User: The target is flagellar assembly factor FliW from Clostridium: MKVTFKKGLPGLDEYKDYEIQEIEGGEEFKLLQCNEKKELGLVIISPFQVEKEYEIKITDEIIKNLSITSPEDVLVYSTVTLNSDPKKITANLRAPILINVHTGLAEQLITENEKYKIKHPIFKG

The starting antibody Fv is: VH: QVQLVQSGAEVKKPGASVKVSCKAFGYDFTFYAIHWVRQAPGQGLEWVGWILPQNGQINYAQKFQGRVTMTRDTSISTAYMELSRLRSDDTAVYYCARRDPGDTGLRIWGQGTMVTVSS VL: DIQMTQSPSSVSASVGDRVTIACRASESIGKFLNWYQQRPGKAPQLLIYAASNLASGVPSRFSGSGSGTDFTLTINSLQPEDFATYYCQQSLIFTRTFGGGTKLEIK

Predicted starting complex, target first:
């Protein structure tokens, strides 16, 4: 799936064109691969796989920037920080990536819901 | 001709689970969320949740958190709603529905699936 | 979740009457409000989306108005086929909420 960040990702502003790819052996994890730099890729997961009651507010600015007609057209992903210990693998639930499934337009934003953390454990136990 | 076709009626006992299917025709199944809406006999419409087939992303009404699971199989263009720990007040017709491009409302409705929960 | 309150819960009217149905949201939803018509034994049908836009095939005697928290469905010159139950629904946030419904009965 082709994804375009018109503003780039924070800290990676110059890179706008990405592709979501499958990762072998992992159905829940995806790779957000930069098309402009082959060594640049981010592991992502649906935050709804981590927190079933995950909630975001889609603002008028996001609706405009991503050309959203309805909220259910918005794919939501969280970036993953990997660790050799599976119990230390985390998802950034505070700064979701929002993608309009119809246009591929995307933006990363910081949610104002303070219960969501930057380092939320994916595997409990 | 966009169409949603649901599985047949079910009769269940309290405490059981039910899984209703919704097969999509005539469009790219991955691009549109499938909503689930139920209606108890003589009652109003109650939104249960939606699933976006592209990545399996779900949103449930708070009332159903912990009892409902929505899934999909993109290889057969089918969405599923499973409701567990059934009670008699879960007796309802369960609809799947989808909106049209550019609309904010649910234009395409399945025929409904009657789920009866009785001892 | 955003609560949606419809009034009245039922209304009796005659063919040719003008009927108004109200819907109120517990917080501002802009114009993200939809109206549905449901005839007995049938699935709901989308009537109006985004507060005031008629869905394809809906007669011009139906109209919607409002924004923010207060919305109105109006049926001008009521026809026999309009005796049904009407629901509003907010579509602003990821979760959805229907109103309790308004049953329109023949007098």
């Amino acid at each position: 799936m082709k994804v375009t960040f018109k503003k780039g990702l924070p800290g990676l502003d110059e890179y706008k064109d990405y592709e979501i790819q499958e990762i072998e052996g992992g159905e829940e994890f995806k790779l957000l691969q930069c098309n402009e730099k082959k060594e640049l890729g981010l592991v992502i997961i649906s935050p709804f796989q981590v927190e079933k009651e995950y909630e975001i507010k889609i603002t008028d600015e996001i609706i405009k920037n991503l050309s959203i007609t309805s909220p259910e057209d918005v794919l939501v992903y969280s970036t993953v920080t990997l660790n050799s210990d599976p119990k230390k693998i985390t998802a950034n639930l505070r700064a979701p990536i929002l993608i309009n499934v119809h246009t591929g337009l995307a933006e990363q934003l910081i949610t104002e819901n303070e219960k969501y953390k930057i380092k939320h454990p994916i595997f409990k136990g | 001709q966009v169409q949603l076709v649901q599985s047949g009626a079910e009769v269940k006992k309290p405490g059981a689970s039910v899984k209703v299917s919704c097969k999509a025709f005539g469009y790219d199944f991955t691009f549109y969320a499938i909503h689930w809406v139920r209606q108890a006999p003589g009652q109003g419409l109650e939104w249960v949740g939606w699933i976006l087939p592209q990545n399996g992303q779900i949103n449930y009404a708070q009332k159903f958190q912990g009892r409902v699971t929505m899934t999909r199989d993109t290889s057969i263009s089918t969405a599923y709603m499973e409701l567990s720990r059934l009670r008699s007040d879960d007796t309802a017709v369960y609809y799947c529905a989808r909106r049209d491009p550019g609309d904010t409302g649910l234009r395409i409705w399945g025929q409904g699936t009657m789920v009866t929960v009785s001892s | 979740d955003i609560q949606m309150t419809q009034s009245p819960s039922s209304v009796s009217a005659s063919v040719g009457d003008r009927v108004t149905i109200a819907c109120r949201a517990s917080e501002s939803i802009g114009k993200f409000l939809n109206w549905y018509q449901q005839r007995p034994g049938k699935a709901p049908q989308l009537l109006i989306y985004a507060a005031s836009n008629l869905a394809s095939g809906v007669p011009s005697r139906f109209s919607g108005s409002g924004s923010g928290t207060d919305f109105t469905l109006t049926i001008n010159s009521l026809q026999p086929e309009d005796f049904a139950t009407y629901y509003c629904q907010q579509s602003l946030i990821f979760t959805r909420t229907f109103g309790g419904g308004t049953k329109l009965e023949i007098k």

Advisor: Every structure and binding effect here is a model's prediction, not a measurement.

User: With each chain numbered sequentially, H: and L: marking the antibody and FliW residues unprefixed, what does H:Ala33Tyr/H:Gln57Val/H:Arg99Leu do?

Advisor: H:Ala33 rests against Glu72. H:Gln57 contacts Phe48, Leu75 and Val76 and hydrogen-bonds to the Val74 and Val76 backbone. H:Arg99 touches Ser70, hydrogen-bonds to Thr69 and forms salt bridges with Glu72 and Asp73. The mutant is strongly disfavored by the calculation and cannot be placed reliably. Lost polar bonds or crowding could each contribute.

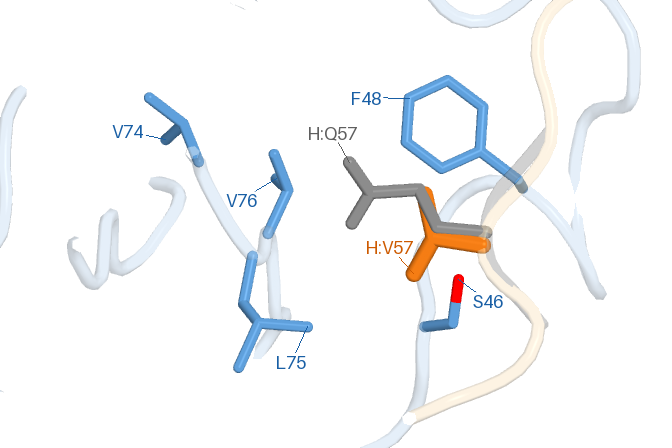
H:Gln57Val is overlaid on the parent's pose near Val74 and Val76, with the old side chain gray, the new one orange and target residues blue. In every panel, a dashed line is a polar contact in that particular model; the text follows the consensus of the predictions, so the two can differ.

User: What about H:Gln54Tyr?

Advisor: This CDR-H2 glutamine touches Met1, Leu75 and Val101. Predicted affinity rises, and the mutant becomes the parent sequence. Tyrosine keeps Met1 and Leu75, whose nonpolar side chains probably suit a ring better than an amide. Elsewhere, H:Phe31 gains Val101, while L:Phe94 loses Phe48 and Val76, and L:Arg96 loses Pro71.

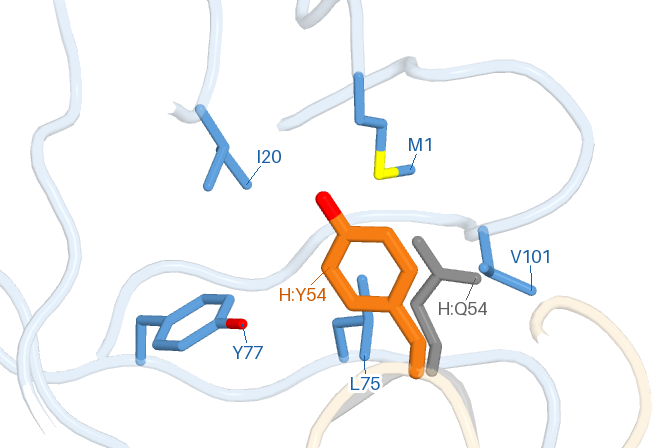
H:Gln54Tyr is shown with the target's Met1, Leu75 and Val101.

User: And H:Asn55Trp/H:Gln57Trp/L:Arg96Ser?

Advisor: H:Asn55 lies against Leu75 and Tyr77, H:Gln57 bonds to the target's strand backbone, and L:Arg96 hydrogen-bonds to Ser70 and pairs with Glu72. These swaps are predicted to destabilize the complex greatly, and no dependable arrangement emerges. The tryptophans may be too bulky, and serine cannot form a salt bridge, but these effects are not separated.

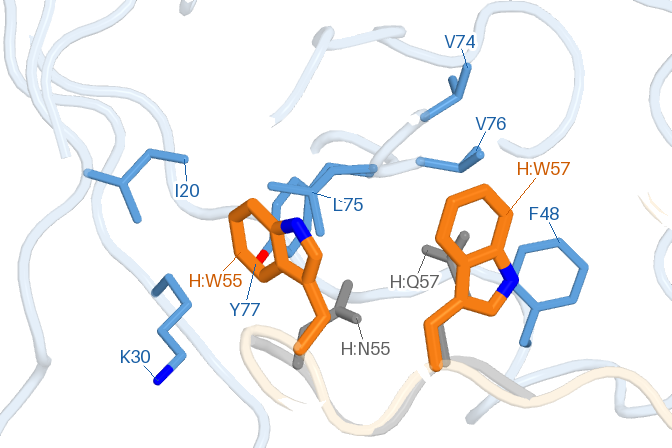
H:Asn55Trp and H:Gln57Trp are overlaid on the parent's pose near the target's Phe48, Leu75 and Tyr77.

User: How does L:Phe94Leu fare?

Advisor: This CDR-L3 ring contacts Ile56, Ile58 and Pro71. Predicted affinity is about level, so the parent sequence stays. Leucine keeps only Pro71, while H:Gln57 regains Leu75. The contacts with the isoleucines appear dispensable.

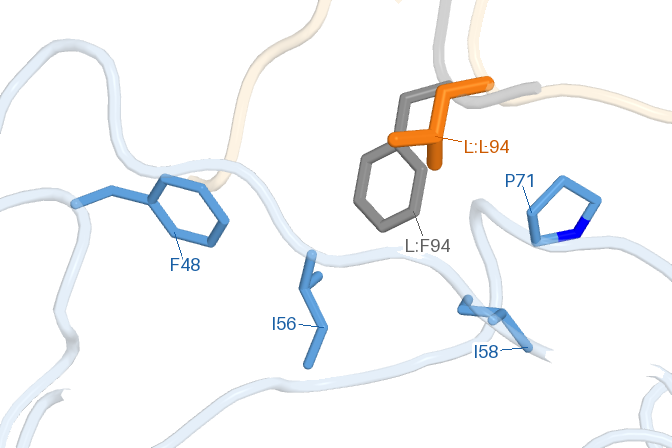
L:Phe94Leu appears with the target's Ile56, Ile58 and Pro71.

User: What happens with H:Phe31Leu?

Advisor: H:Phe31, in CDR-H1, leans on Val101 and makes a backbone hydrogen bond to His102. The swap is computed to be roughly neutral and is not kept. Leucine only grazes Met1, Val101 and His102, suggesting that close packing here matters little.

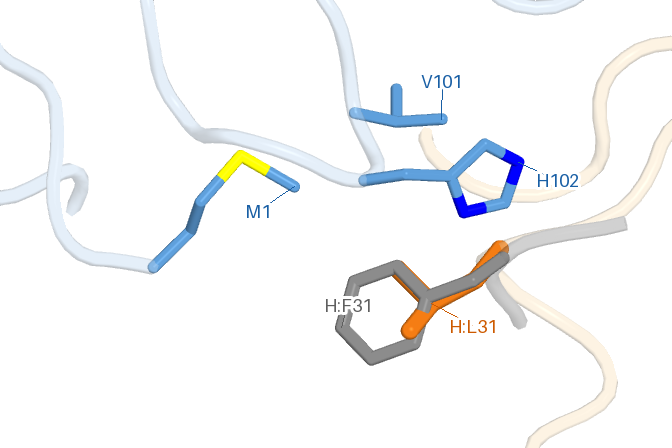
H:Phe31Leu is drawn with the target's Met1, Val101 and His102.

User: And H:Phe31Asn/H:Gln57Glu/H:Arg99Gln?

Advisor: H:Phe31 meets Val101 and His102, H:Gln57 bonds to Val74 and Val76, and H:Arg99 pairs with Glu72 and Asp73. Predicted affinity falls sharply, and the model finds no convincing way to dock the mutant. Removing a positive charge and adding a negative one plausibly suits this acidic site poorly.

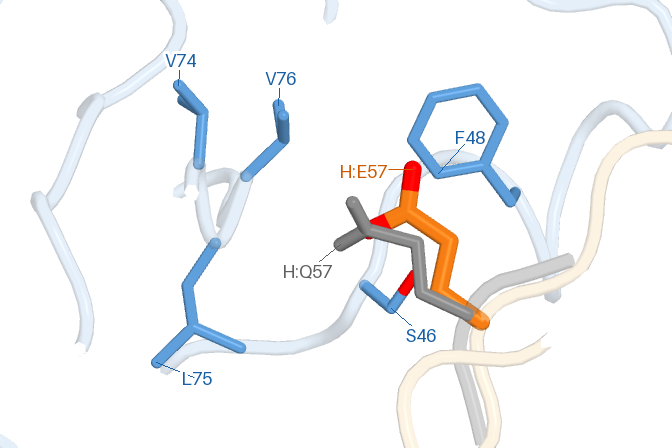
H:Gln57Glu is overlaid on the parent's pose beside the target's Val74, Leu75 and Val76.

User: What does H:Phe31Tyr do?

Advisor: The phenylalanine again starts with its Val101 contact and backbone bond to His102. Predicted affinity hardly moves, leaving the parent sequence in place. Tyrosine touches Met1 and Val101 without that bond, perhaps an even trade.

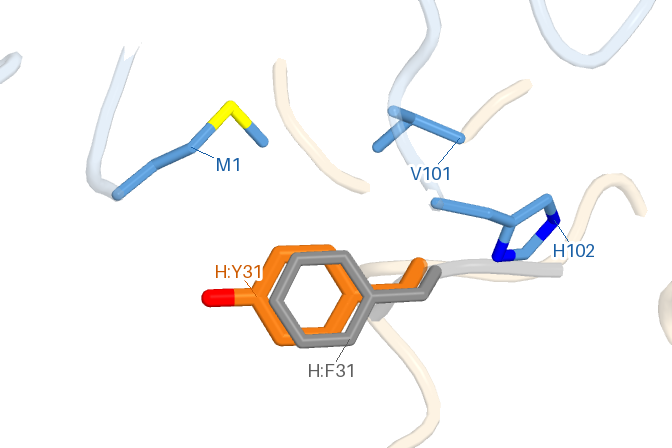
H:Phe31Tyr is shown beside the target's Met1, Val101 and His102.

User: What about H:Gln57Glu alone?

Advisor: This CDR-H2 glutamine rests on Phe48 and Val76 and bonds to the Val74 and Val76 backbone. The swap is computed to be highly unfavorable. Glutamate contacts Phe48, Leu75 and Val76 and keeps the Val76 bond, but loses the one to Val74. An amide both donates and accepts hydrogen bonds, whereas a carboxylate only accepts. The missing donor and a charge in nonpolar surroundings probably explain the cost.

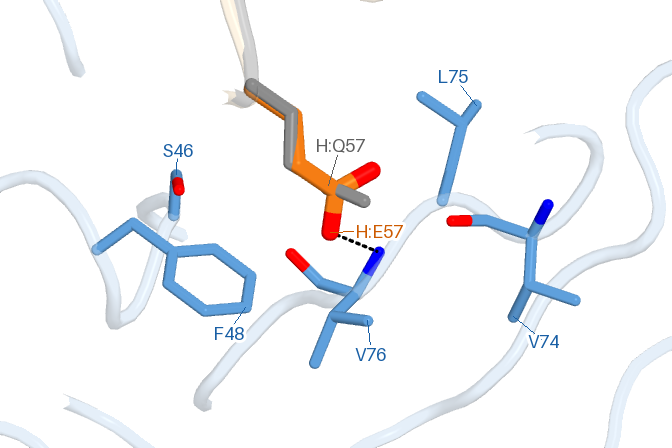
H:Gln57Glu appears with the target's Phe48, Val74 and Val76.

User: And H:Leu52Arg?

Advisor: H:Leu52, also in CDR-H2, sits against Leu75. Arginine is heavily disfavored by the calculation, leaving no trustworthy binding geometry. A long, charged side chain likely fits this hydrophobic contact badly.

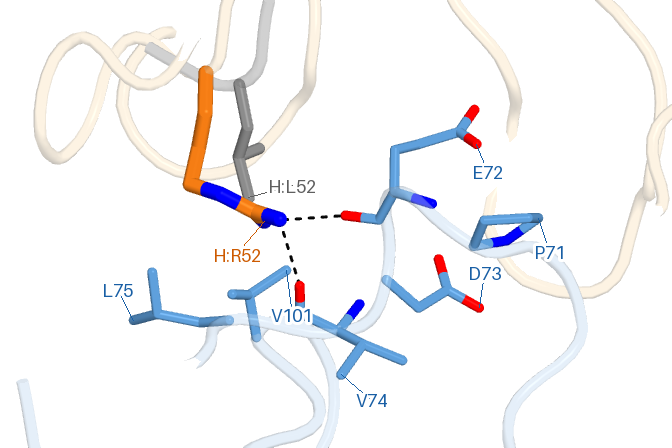
H:Leu52Arg is drawn with the target's Glu72, Asp73 and Leu75.

User: How does H:Tyr32Leu/H:Tyr54Leu/L:Arg96Tyr fare?

Advisor: H:Tyr32 touches His102, H:Tyr54 covers Met1 and Leu75, and L:Arg96 engages Ser70 and Glu72. Predicted affinity falls steeply, and the mutant's placement is uncertain. Losing the heavy-chain rings and a salt bridge may add up, though no single swap can be blamed.

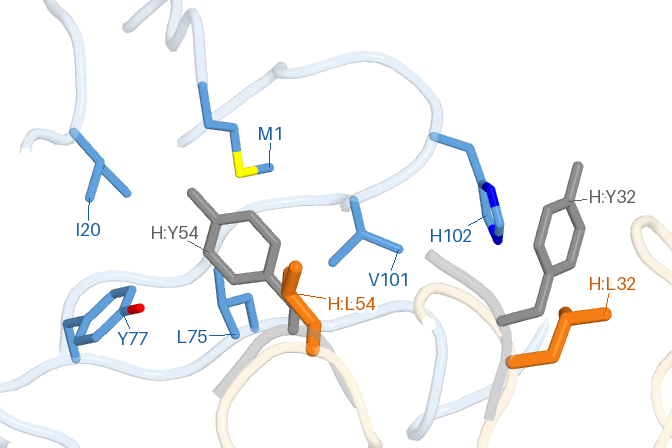
H:Tyr32Leu and H:Tyr54Leu are shown with the target's Met1, Leu75 and His102.

User: What happens with L:Ile93Gly?

Advisor: This CDR-L3 isoleucine only brushes Pro71. The swap is predicted to stabilize the complex and joins the parent sequence. Glycine is just as marginal at Pro71, but H:His35 now contacts Glu72 and H:Gln57 contacts Leu75. The benefit may be indirect, with a more flexible loop letting the heavy chain settle closer.

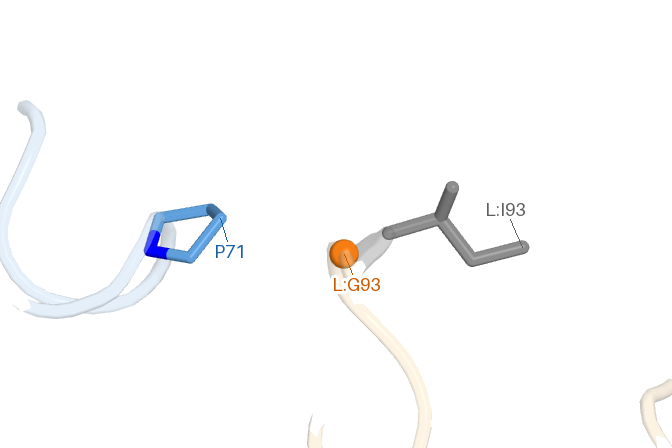
L:Ile93Gly appears beside the target's Pro71.

User: And L:Arg96Tyr alone?

Advisor: This CDR-L3 arginine hydrogen-bonds to Ser70 and forms a salt bridge with Glu72. Predicted affinity falls. Tyrosine hydrogen-bonds to both, which suggests that the positive charge supplies something neutral bonds cannot.

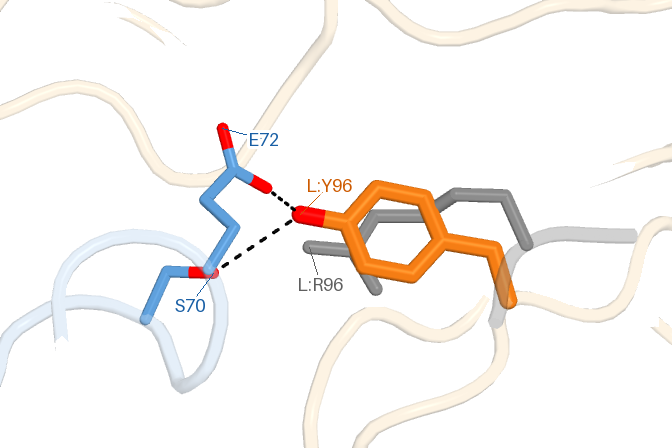
L:Arg96Tyr is drawn with the target's Ser70 and Glu72.

User: What does H:Phe31Lys/L:Gly30Arg/L:Phe94Asn do?

Advisor: In the current parent, H:Phe31 touches Met1, L:Gly30 in CDR-L1 has no consistent contact, and L:Phe94 meets Ile56, Ile58 and Pro71. The mutant is favored by the calculation and becomes the parent sequence. H:Lys31 lies against Val101 with a backbone bond to His102, L:Arg30 finds no lasting partner, and L:Asn94 just skims Pro71. Added positive charge may complement the acidic target, but the contacts offer no clear explanation and no swap is isolated.

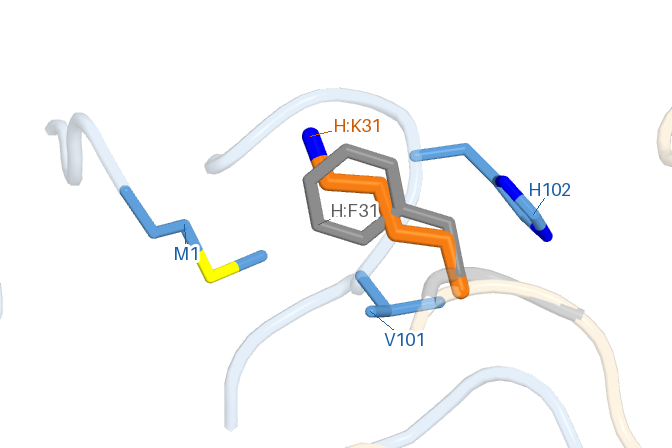
H:Phe31Lys is shown with the target's Met1, Val101 and His102.

User: What about H:Gly102Thr?

Advisor: This CDR-H3 glycine has no regular partner on FliW. The swap is computed to make little difference and is not carried forward. Threonine scarcely reaches Thr69, probably too lightly to matter.

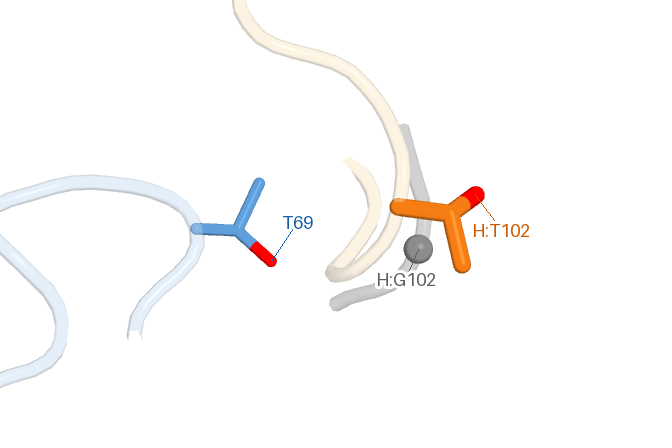
H:Gly102Thr appears near the target's Thr69.

User: And H:Ile34Met/H:Tyr54Leu/L:Gly93Leu?

Advisor: H:Ile34 in CDR-H1 makes no persistent target contact, H:Tyr54 rests on Met1 and Leu75, and L:Gly93 grazes Pro71. The combination is computed to be very unfavorable. H:Met34 remains out of steady contact, H:Leu54 keeps Leu75 but loses Met1, and L:Leu93 still grazes Pro71. Replacing two previously favored residues is a plausible cause, though the methionine may contribute.

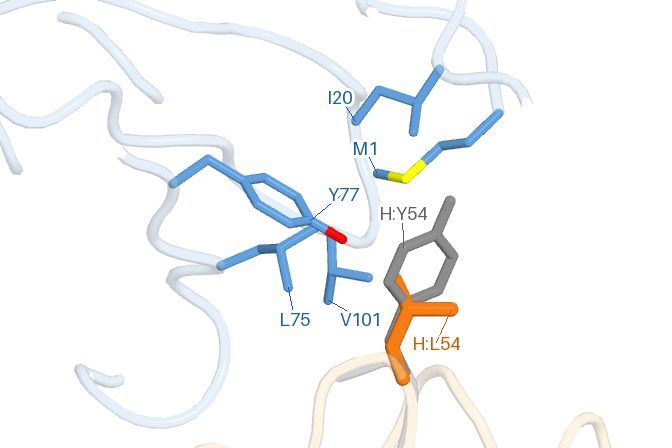
H:Tyr54Leu is drawn with the target's Met1 and Leu75.

User: Which sequence ranks highest overall?

Advisor: The one carrying H:Phe31Lys/H:Gln54Tyr/L:Gly30Arg/L:Ile93Gly/L:Phe94Asn, with a confidently modelled interface and predicted affinity far above the start: VH: QVQLVQSGAEVKKPGASVKVSCKAFGYDFTKYAIHWVRQAPGQGLEWVGWILPYNGQINYAQKFQGRVTMTRDTSISTAYMELSRLRSDDTAVYYCARRDPGDTGLRIWGQGTMVTVSS VL: DIQMTQSPSSVSASVGDRVTIACRASESIRKFLNWYQQRPGKAPQLLIYAASNLASGVPSRFSGSGSGTDFTLTINSLQPEDFATYYCQQSLGNTRTFGGGTKLEIK

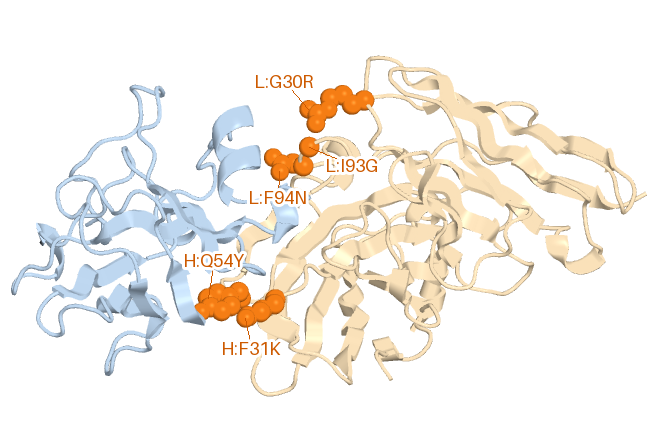
The whole complex shows FliW in pale blue and the antibody in pale orange, with side chains that differ from the start as orange spheres.

User: What does FliW want from a binder?

Advisor: The predictions favor a neutral amide at H:Gln57 to bond with the Val74 and Val76 backbone, a nonpolar H:Leu52 against Leu75, and an aromatic H:Tyr54 over Met1 and Leu75. They also favor positive charge facing the helical Glu72 and Asp73, supplied by L:Arg96 and H:Arg99, although the latter is only changed alongside other swaps. H:Ala33, H:His35 and H:Trp50 complete the packing around Glu72.

Glycine is preferred to isoleucine at L:93, while H:31, H:102 and L:94 tolerate the alternatives tried. The calculation argues against glutamate at H:57, arginine at H:52, and giving up the salt bridges to the acidic helix.